# Tuning an antibody against elongation factor Tu

An arginine sits in a loop made of charged residues, right after a lysine, a glutamate and an aspartate. That loop belongs to our target, a sequence from Paenibacillaceae elongation factor Tu. The binder is an antibody Fv.

Target: MFELEVKDVFKITGRGYVIAGEITESGAILRNGDTLVNKEDREQKIEVNSIEMLNYGSASRKLNHIGFLTDISDEAAKALVGKRLCKK

Starting binder: VH: EVQLVESGGGLVQPGGSLRLSCAASGFTFSDYYMSWVRQAPGKGPEWVANISQSGTKTHYVDSVKGRFTISRDNAKNSLYLQMNSLRAEDTAVYYCARLDDDLDALDYWGQGTLVTVSS VL: DIQMTQSPSSLSASVGDRVTVTCRASEFIDDDLNWYQQKPGKAPKVLIYAASNLYSGVPSRFSGSGSGTDFTLTISSLQPEDFATYYCQQMDSSPYTFGQGTKLEIK

Co-folded model of the target and the binder:
């Protein structure tokens, strides 16, 4: 099982949003084309269009951080901050 | 051992109300989505509602939307179903069930409580 | 809504038989399908989750297969305690619909 806690979201003009977060469970590998589900709303499915390796915060925390590109609305992206996303 | 015990069923007239309760034990209640599933006599089960771990997200089958309210009290390890404006077609055994997010399955069920809606 | 259609509706079989029951989804559900067993007067019990995974404590004579829209539950050698009604359920999206059931009876 894979789980990510969303820490921030970044709009990429013309491409969608990068969802950036901390990996909280790493039992499975996240891959392009995967679908993540919001743990607090199992009806919300987030597509992983492209995996991004991010330099997010201090060097000691970079190994546990990941980002991915997805095509969602501004409102949906902002609402994901603080949420946990999992791959089933 | 995981246990789920439903209560609050009974006989009620159409248009009436009932509140079902489910007492949970043997697991960390707040870690799990919870469900209500009903089964009319001689029929298969019908999923009625889900509630998220924190209680902030709920989903209902269309036939009960606006009439039924699922809720939970994690401090009391309890799940609830408030049923208003009851109809004859709501007559069923109502089960409390645990949804395991890792399995995506209803892995523990109570023994159910009977709700009969009749004139 | 995703409709789940089970076949057959009922089946007569003898102890030791291999039995197969099917479940068809009206839409693609990947592998988000569970199988449950229910005996009279009892709540359903999960047998199979995610189409093919055996739930803990379920006998190995039970197996599940399929993906997409067509799914199968197989009992490789029927035992007396297996006479029950079997239900599939999709967990892809709400409402999380069940099939109408397959009643397995002793011949």
């Amino acid at each position: 099982m894979f789980e990510l806690e969303v820490k921030d979201v970044f709009k990429i003009t013309g491409r969608g949003y990068v969802i950036a977060g901390e990996i909280t469970e790493s039992g499975a590998i996240l891959r392009n084309g995967d679908t993540l589900v919001n743990k607090e709303d199992r009806e919300q499915k987030i597509e992983v269009n492209s995996i991004e390796m991010l330099n997010y915060g201090s060097a000691s925390r970079k190994l546990n951080h990941i980002g991915f590109l997805t095509d969602i609305s501004d409102e949906a992206a902002k609402a994901l901050v603080g949420k946990r996303l999992c791959k089933k | 051992e995981v246990q789920l015990v439903e209560s609050g069923g009974g006989l009620v007239q159409p248009g009436g109300s009932l509140r079902l309760s489910c007492a949970a034990s043997g697991f960390t209640f707040s870690d799990y989505y919870m469900s209500w599933v009903r089964q009319a006599p001689g029929k298969g089960p019908e999923w009625v509602a889900n509630i998220s771990q924190s209680g902030t997200k709920t989903h209902y089958v269309d036939s009960v939307k606006g009439r039924f309210t699922i809720s939970r009290d994690n401090a009391k390890n309890s799940l609830y179903l408030q049923m208003n404006s009851l109809r004859a077609e709501d007559t069923a055994v109502y089960y409390c069930a645990r949804l395991d997010d890792d399995l995506d399955a209803l892995d523990y069920w109570g023994q159910g409580t009977l709700v009969t809606v009749s004139s | 809504d995703i409709q789940m259609t089970q076949s057959p509706s009922s089946l007569s079989a003898s102890v030791g038989d291999r039995v197969t029951v099917t479940c068809r989804a009206s839409e693609f559900i990947d592998d988000d399908l569970n199988w449950y067993q229910q005996k009279p007067g009892k709540a359903p019990k999960v047998l199979i989750y995610a189409a093919s995974n055996l739930y803990s404590g379920v006998p190995s004579r039970f197996s599940g297969s399929g993906s997409g829209t067509d799914f199968t539950l197989t009992i490789s050698s029927l035992q007396p305690e297996d006479f029950a009604t079997y239900y599939c359920q999709q967990m892809d999206s709400s409402p999380y619909t069940f099939g109408q059931g397959t009643k397995l009876e002793i011949k």

Every structure and binding effect here comes from computation, with no experiment behind it. H: and L: mark the binder's heavy and light chains, numbered sequentially, while target residues have no prefix. Each candidate is compared with the reference, the best design so far.

## Candidate 1

Suppose H:p.Tyr33Phe/H:p.Ser54Asn were introduced, in CDR-H1 and CDR-H2. What would happen to binding? The starting design has no reliable pose, so its contacts are unknown.

Prediction: It would probably weaken. Position 33 loses a hydroxyl and position 54 gains an amide, but the pose stays too uncertain to explain the drop.

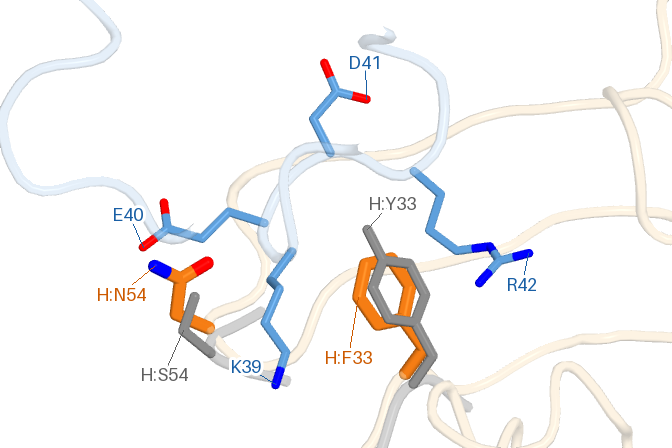
H:p.Tyr33Phe/H:p.Ser54Asn with target Lys39 to Arg42; close-ups show old side chains in gray, new ones in orange and target residues in blue. Each close-up shows one of several predicted models, with close polar atoms joined by dashes; the text goes by what most predictions agree on, which may be fewer bonds.

## Candidate 2

How does H:p.Asp101Glu, which lengthens a CDR-H3 acid whose partners are unknown, compare with the reference?

Prediction: It probably matches the reference. H:Glu101 forms a salt bridge with Arg42 and its backbone hydrogen-bonds to Lys88, yet this brings no clear gain, and the mutation is dropped.

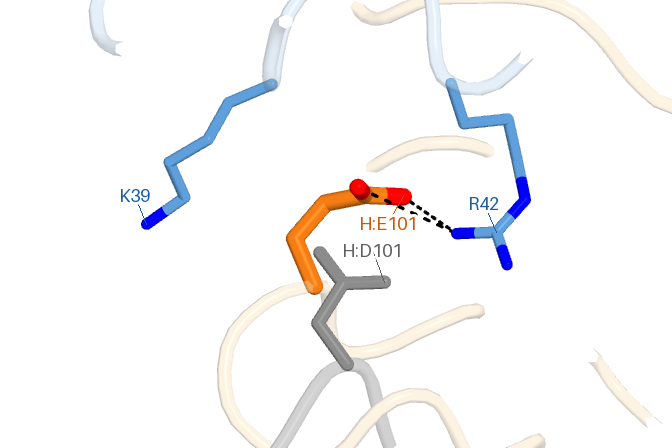
H:p.Asp101Glu with target Lys39 and Arg42.

## Candidate 3

Which direction does binding move with H:p.Tyr33Thr/H:p.Asp101Asn, again without known starting contacts?

Prediction: Downward. A ring and a charge disappear together, and no dependable pose shows which matters.

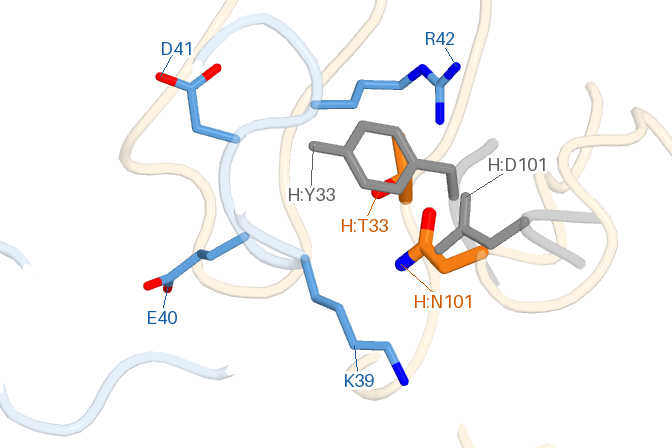
H:p.Tyr33Thr/H:p.Asp101Asn with target Lys39 to Arg42.

## Candidate 4

Does H:p.Ser54Tyr/H:p.Leu99Gln improve or worsen binding? Neither original residue can yet be placed against the target.

Prediction: It worsens it. CDR-H2 gains bulk and CDR-H3 gains polarity, but the docking remains unresolved.

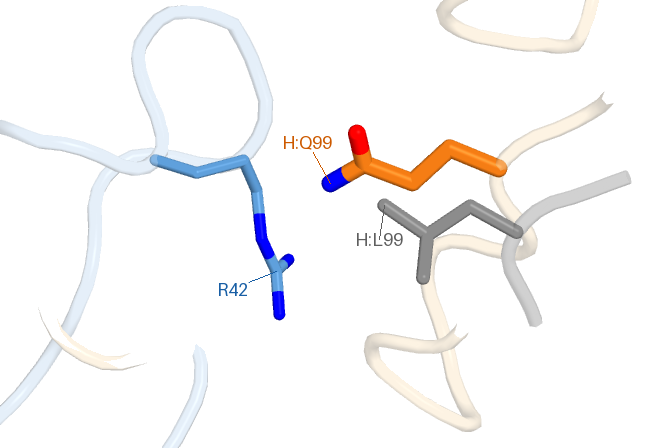
H:p.Leu99Gln with target Arg42.

## Candidate 5

Could H:p.Tyr33Asp/L:p.Tyr96Arg weaken the interaction? It puts charges in place of CDR-H1 and CDR-L3 tyrosines whose contacts are undetermined.

Prediction: Yes, it likely does. No trustworthy pose emerges to separate the two effects, and the starting design remains the reference.

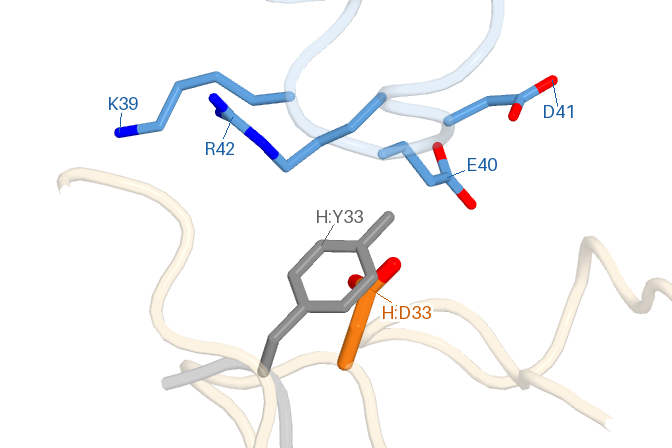
H:p.Tyr33Asp with target Lys39 to Arg42.

## Candidate 6

Suppose CDR-H2 received H:p.Asn50Thr, replacing an asparagine with no assigned partners. How would binding respond?

Prediction: It would likely improve, making this the new reference. H:Thr50 has no persistent target contact, so the benefit may be indirect, perhaps through the shape of neighboring loops.

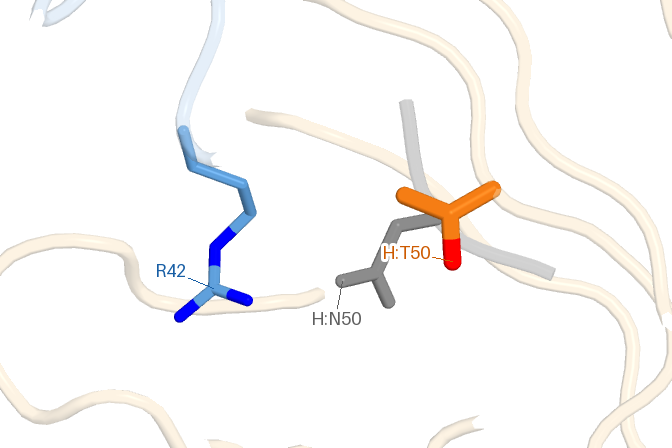
H:p.Asn50Thr with target Arg42.

## Candidate 7

How does L:p.Ser93Ala measure up? The CDR-L3 serine only grazes Glu43.

Prediction: It probably equals the reference, which stays. Alanine grazes Glu43 too, suggesting that the hydroxyl contributes little.

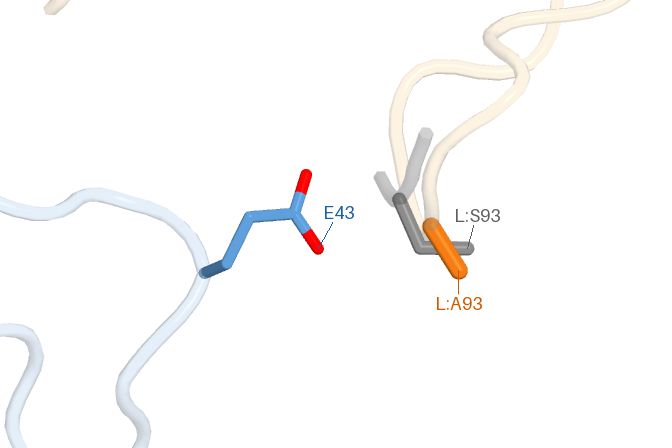
L:p.Ser93Ala with target Glu43.

## Candidate 8

Which way does binding go with H:p.Leu99Phe? This CDR-H3 leucine rests against Arg42.

Prediction: It stays flat, so leucine remains. Phenylalanine also rests against Arg42, and either hydrophobic side chain seems adequate.

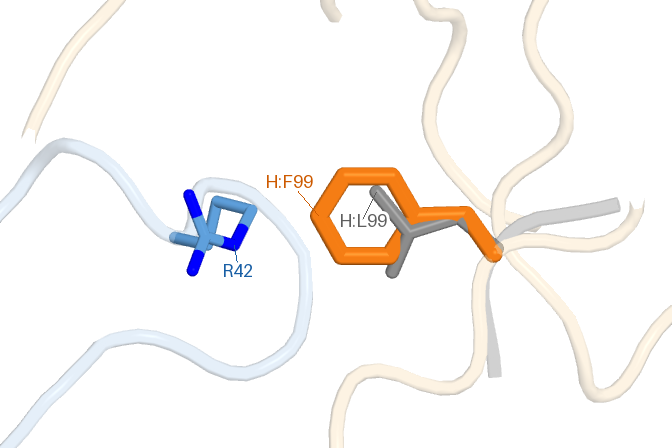
H:p.Leu99Phe with target Arg42.

## Candidate 9

Does L:p.Asp92Glu help or hurt? The CDR-L3 aspartate holds Lys45 through a salt bridge and a hydrogen bond from its own backbone.

Prediction: Neither; it looks neutral and is not kept. Glutamate preserves both interactions, plausibly because a flexible lysine can accommodate either acid.

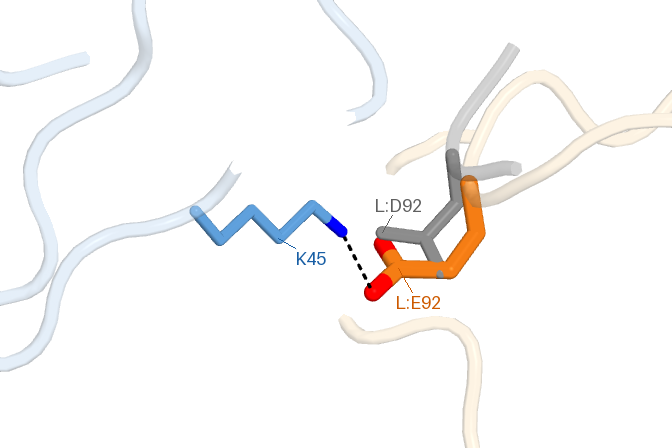
L:p.Asp92Glu with target Lys45.

## Candidate 10

Could H:p.Ser52Asn weaken binding? This CDR-H2 serine just brushes Glu40.

Prediction: Unlikely; it should strengthen it, and it joins the reference. H:Asn52 hydrogen-bonds to the Glu40 backbone, which the longer amide probably reaches more easily than serine can. Elsewhere, H:Asp102 settles against Met1.

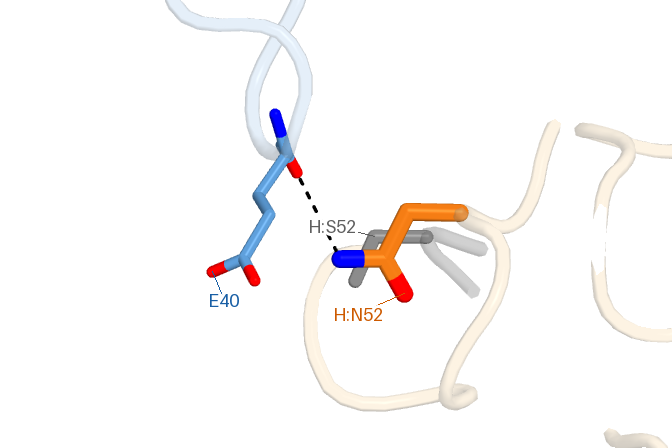
H:p.Ser52Asn with target Glu40.

## Candidate 11

What would happen if H:p.Tyr33Gln were introduced? The tyrosine hydrogen-bonds to the target backbone from Lys39 through Arg42 and lies against Lys39, Glu40 and Arg42.

Prediction: Binding would probably weaken sharply, so tyrosine stays. Glutamine makes only glancing contact with Arg42. Hydrogen bonds from H:Gln53 to the Lys39 backbone and from the H:101 backbone to Lys88 also vanish. New links from H:His59 to Asp41 and L:Asp32 to Lys88 do not compensate.

Tyrosine's rigid ring likely positions its hydroxyl against the loop backbone. That fits the earlier losses with phenylalanine, threonine and aspartate, although each came with a second mutation.

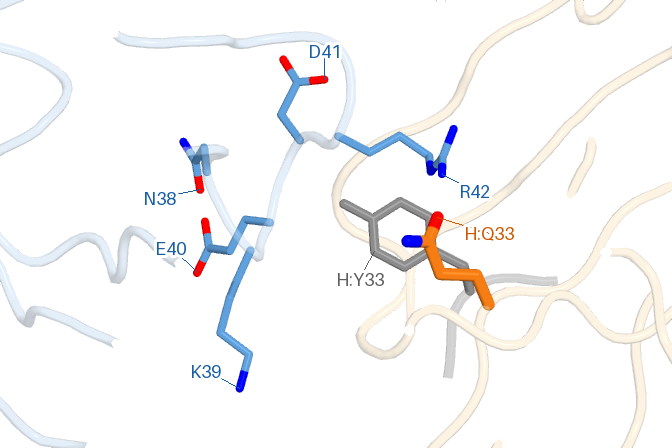
H:p.Tyr33Gln with target Asn38 to Arg42.

## Candidate 12

How does H:p.Asp102Glu fare against the reference? This CDR-H3 aspartate leans on Met1.

Prediction: It probably performs about the same and is set aside. Glutamate keeps the Met1 contact, while the H:101 backbone loses its hydrogen bond to Lys88. The extra length appears to offer nothing.

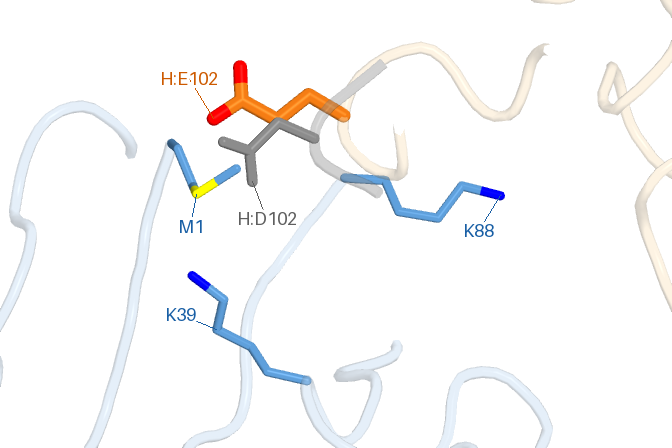
H:p.Asp102Glu with target Met1, Lys39 and Lys88.

## Candidate 13

Where does binding move with H:p.His59Tyr/H:p.Asp101Phe? The CDR-H2 histidine sits against Glu43. The aspartate forms salt bridges with Arg42 and Lys88, and its backbone hydrogen-bonds to Lys88.

Prediction: Upward, and both mutations enter the reference. H:Tyr59 hydrogen-bonds to Asp41 and the Arg42 backbone while contacting Arg42 and Glu43. H:Phe101 gives up the salt bridges, keeps the backbone bond, and nestles among Val37, Asn38, Lys39, Arg42, Cys86 and Lys88.

Lysine and arginine have long hydrocarbon stems, so even a charged patch can suit a ring. That burial may outweigh exposed salt bridges, but neither mutation is tested alone, so the credit cannot be divided.

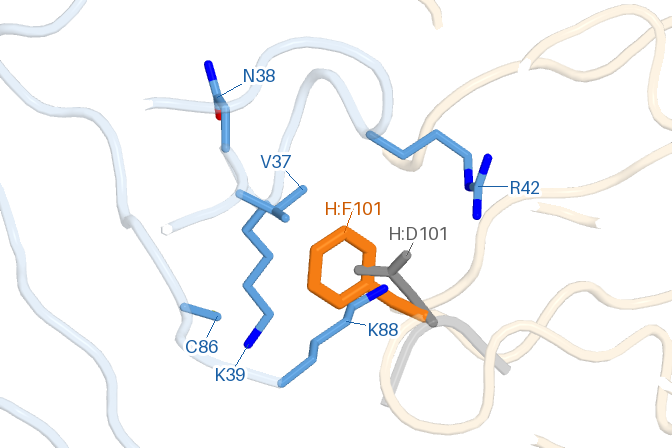
H:p.Asp101Phe with target Val37, Asn38, Lys39, Arg42, Cys86 and Lys88.

## Candidate 14

Is H:p.Asn52His/H:p.Asp104His better or worse for binding? The asparagine bonds to the Glu40 backbone, and the CDR-H3 aspartate forms salt bridges with Arg42 and Lys88.

Prediction: Much worse, so the reference stands. H:His52 bonds to the Lys39 backbone instead and rests on Glu40, while H:His104 merely lies against Arg42. H:Tyr33 loses its packing with Arg42, H:Gln53 its bond to Lys39, and H:Lys57 its packing with Asp41.

The H:Phe101 backbone gains a bond to Arg42, and L:Asp30 and L:Asp32 pair with Lys88, evidently without making up the difference. Lost charge at 104, added bulk at 52, or both could be responsible.

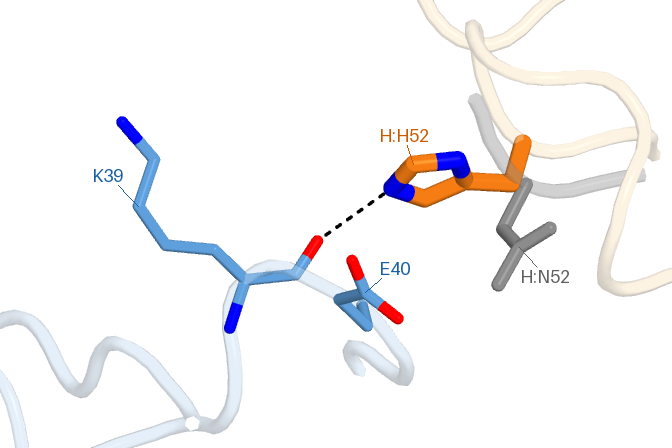
H:p.Asn52His with target Lys39 and Glu40.

## Candidate 15

Could L:p.Asp92Glu weaken binding in the current reference, where the aspartate still forms a salt bridge with Lys45?

Prediction: Unlikely; it should stay similar. Glutamate again keeps the bridge, suggesting that length matters little here, and the reference is unchanged.

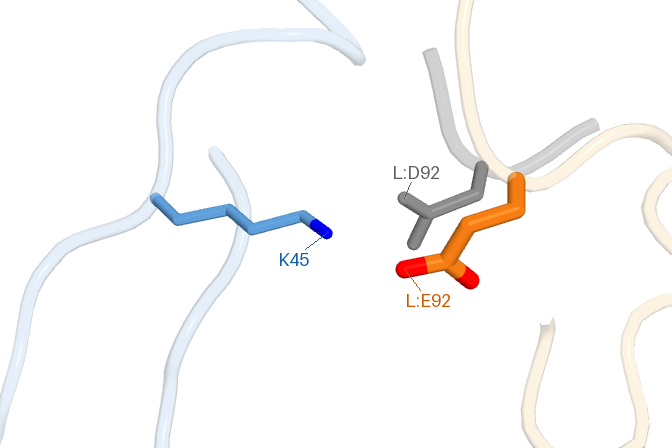
L:p.Asp92Glu with target Lys45.

## What the target wants

The best design is candidate 13, carrying H:p.Asn50Thr/H:p.Ser52Asn/H:p.His59Tyr/H:p.Asp101Phe. Its predicted binding is far better than the start's, with moderate confidence in the modelled interface.

Final binder: VH: EVQLVESGGGLVQPGGSLRLSCAASGFTFSDYYMSWVRQAPGKGPEWVATINQSGTKTYYVDSVKGRFTISRDNAKNSLYLQMNSLRAEDTAVYYCARLDFDLDALDYWGQGTLVTVSS VL: DIQMTQSPSSLSASVGDRVTVTCRASEFIDDDLNWYQQKPGKAPKVLIYAASNLYSGVPSRFSGSGSGTDFTLTISSLQPEDFATYYCQQMDSSPYTFGQGTKLEIK

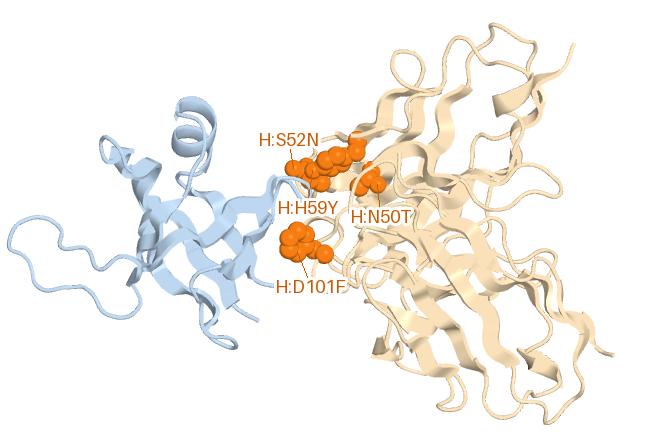
The final complex, with the target in pale blue, the binder in pale orange and side chains that differ from the start as orange spheres.

The predictions favor gripping the backbone of the Lys39 to Glu43 loop with well-placed polar groups. H:Tyr33 is central, supported by H:Asn52, H:Gln53 and H:Tyr59. Threonine is preferred to asparagine at H:50, despite making no steady contact.

They also favor surrounding Arg42 with aromatic rings: H:Tyr33, H:Tyr59, L:Tyr96 and H:Phe101, which reaches Val37 and Cys86 as well. Complementary charges complete the model, with H:Asp104 facing Arg42 and Lys88, H:Lys57 facing Asp41, and either acid at L:92 facing Lys45. The L:Met91 backbone bonds to Arg42, and L:Ser94 and L:Tyr96 bond to Glu43.

Lengthening the acids at H:101, H:102 or L:92 brings no predicted gain. The changes to avoid, by these predictions, are replacing H:Tyr33 and swapping H:Asn52 and H:Asp104 together for histidines.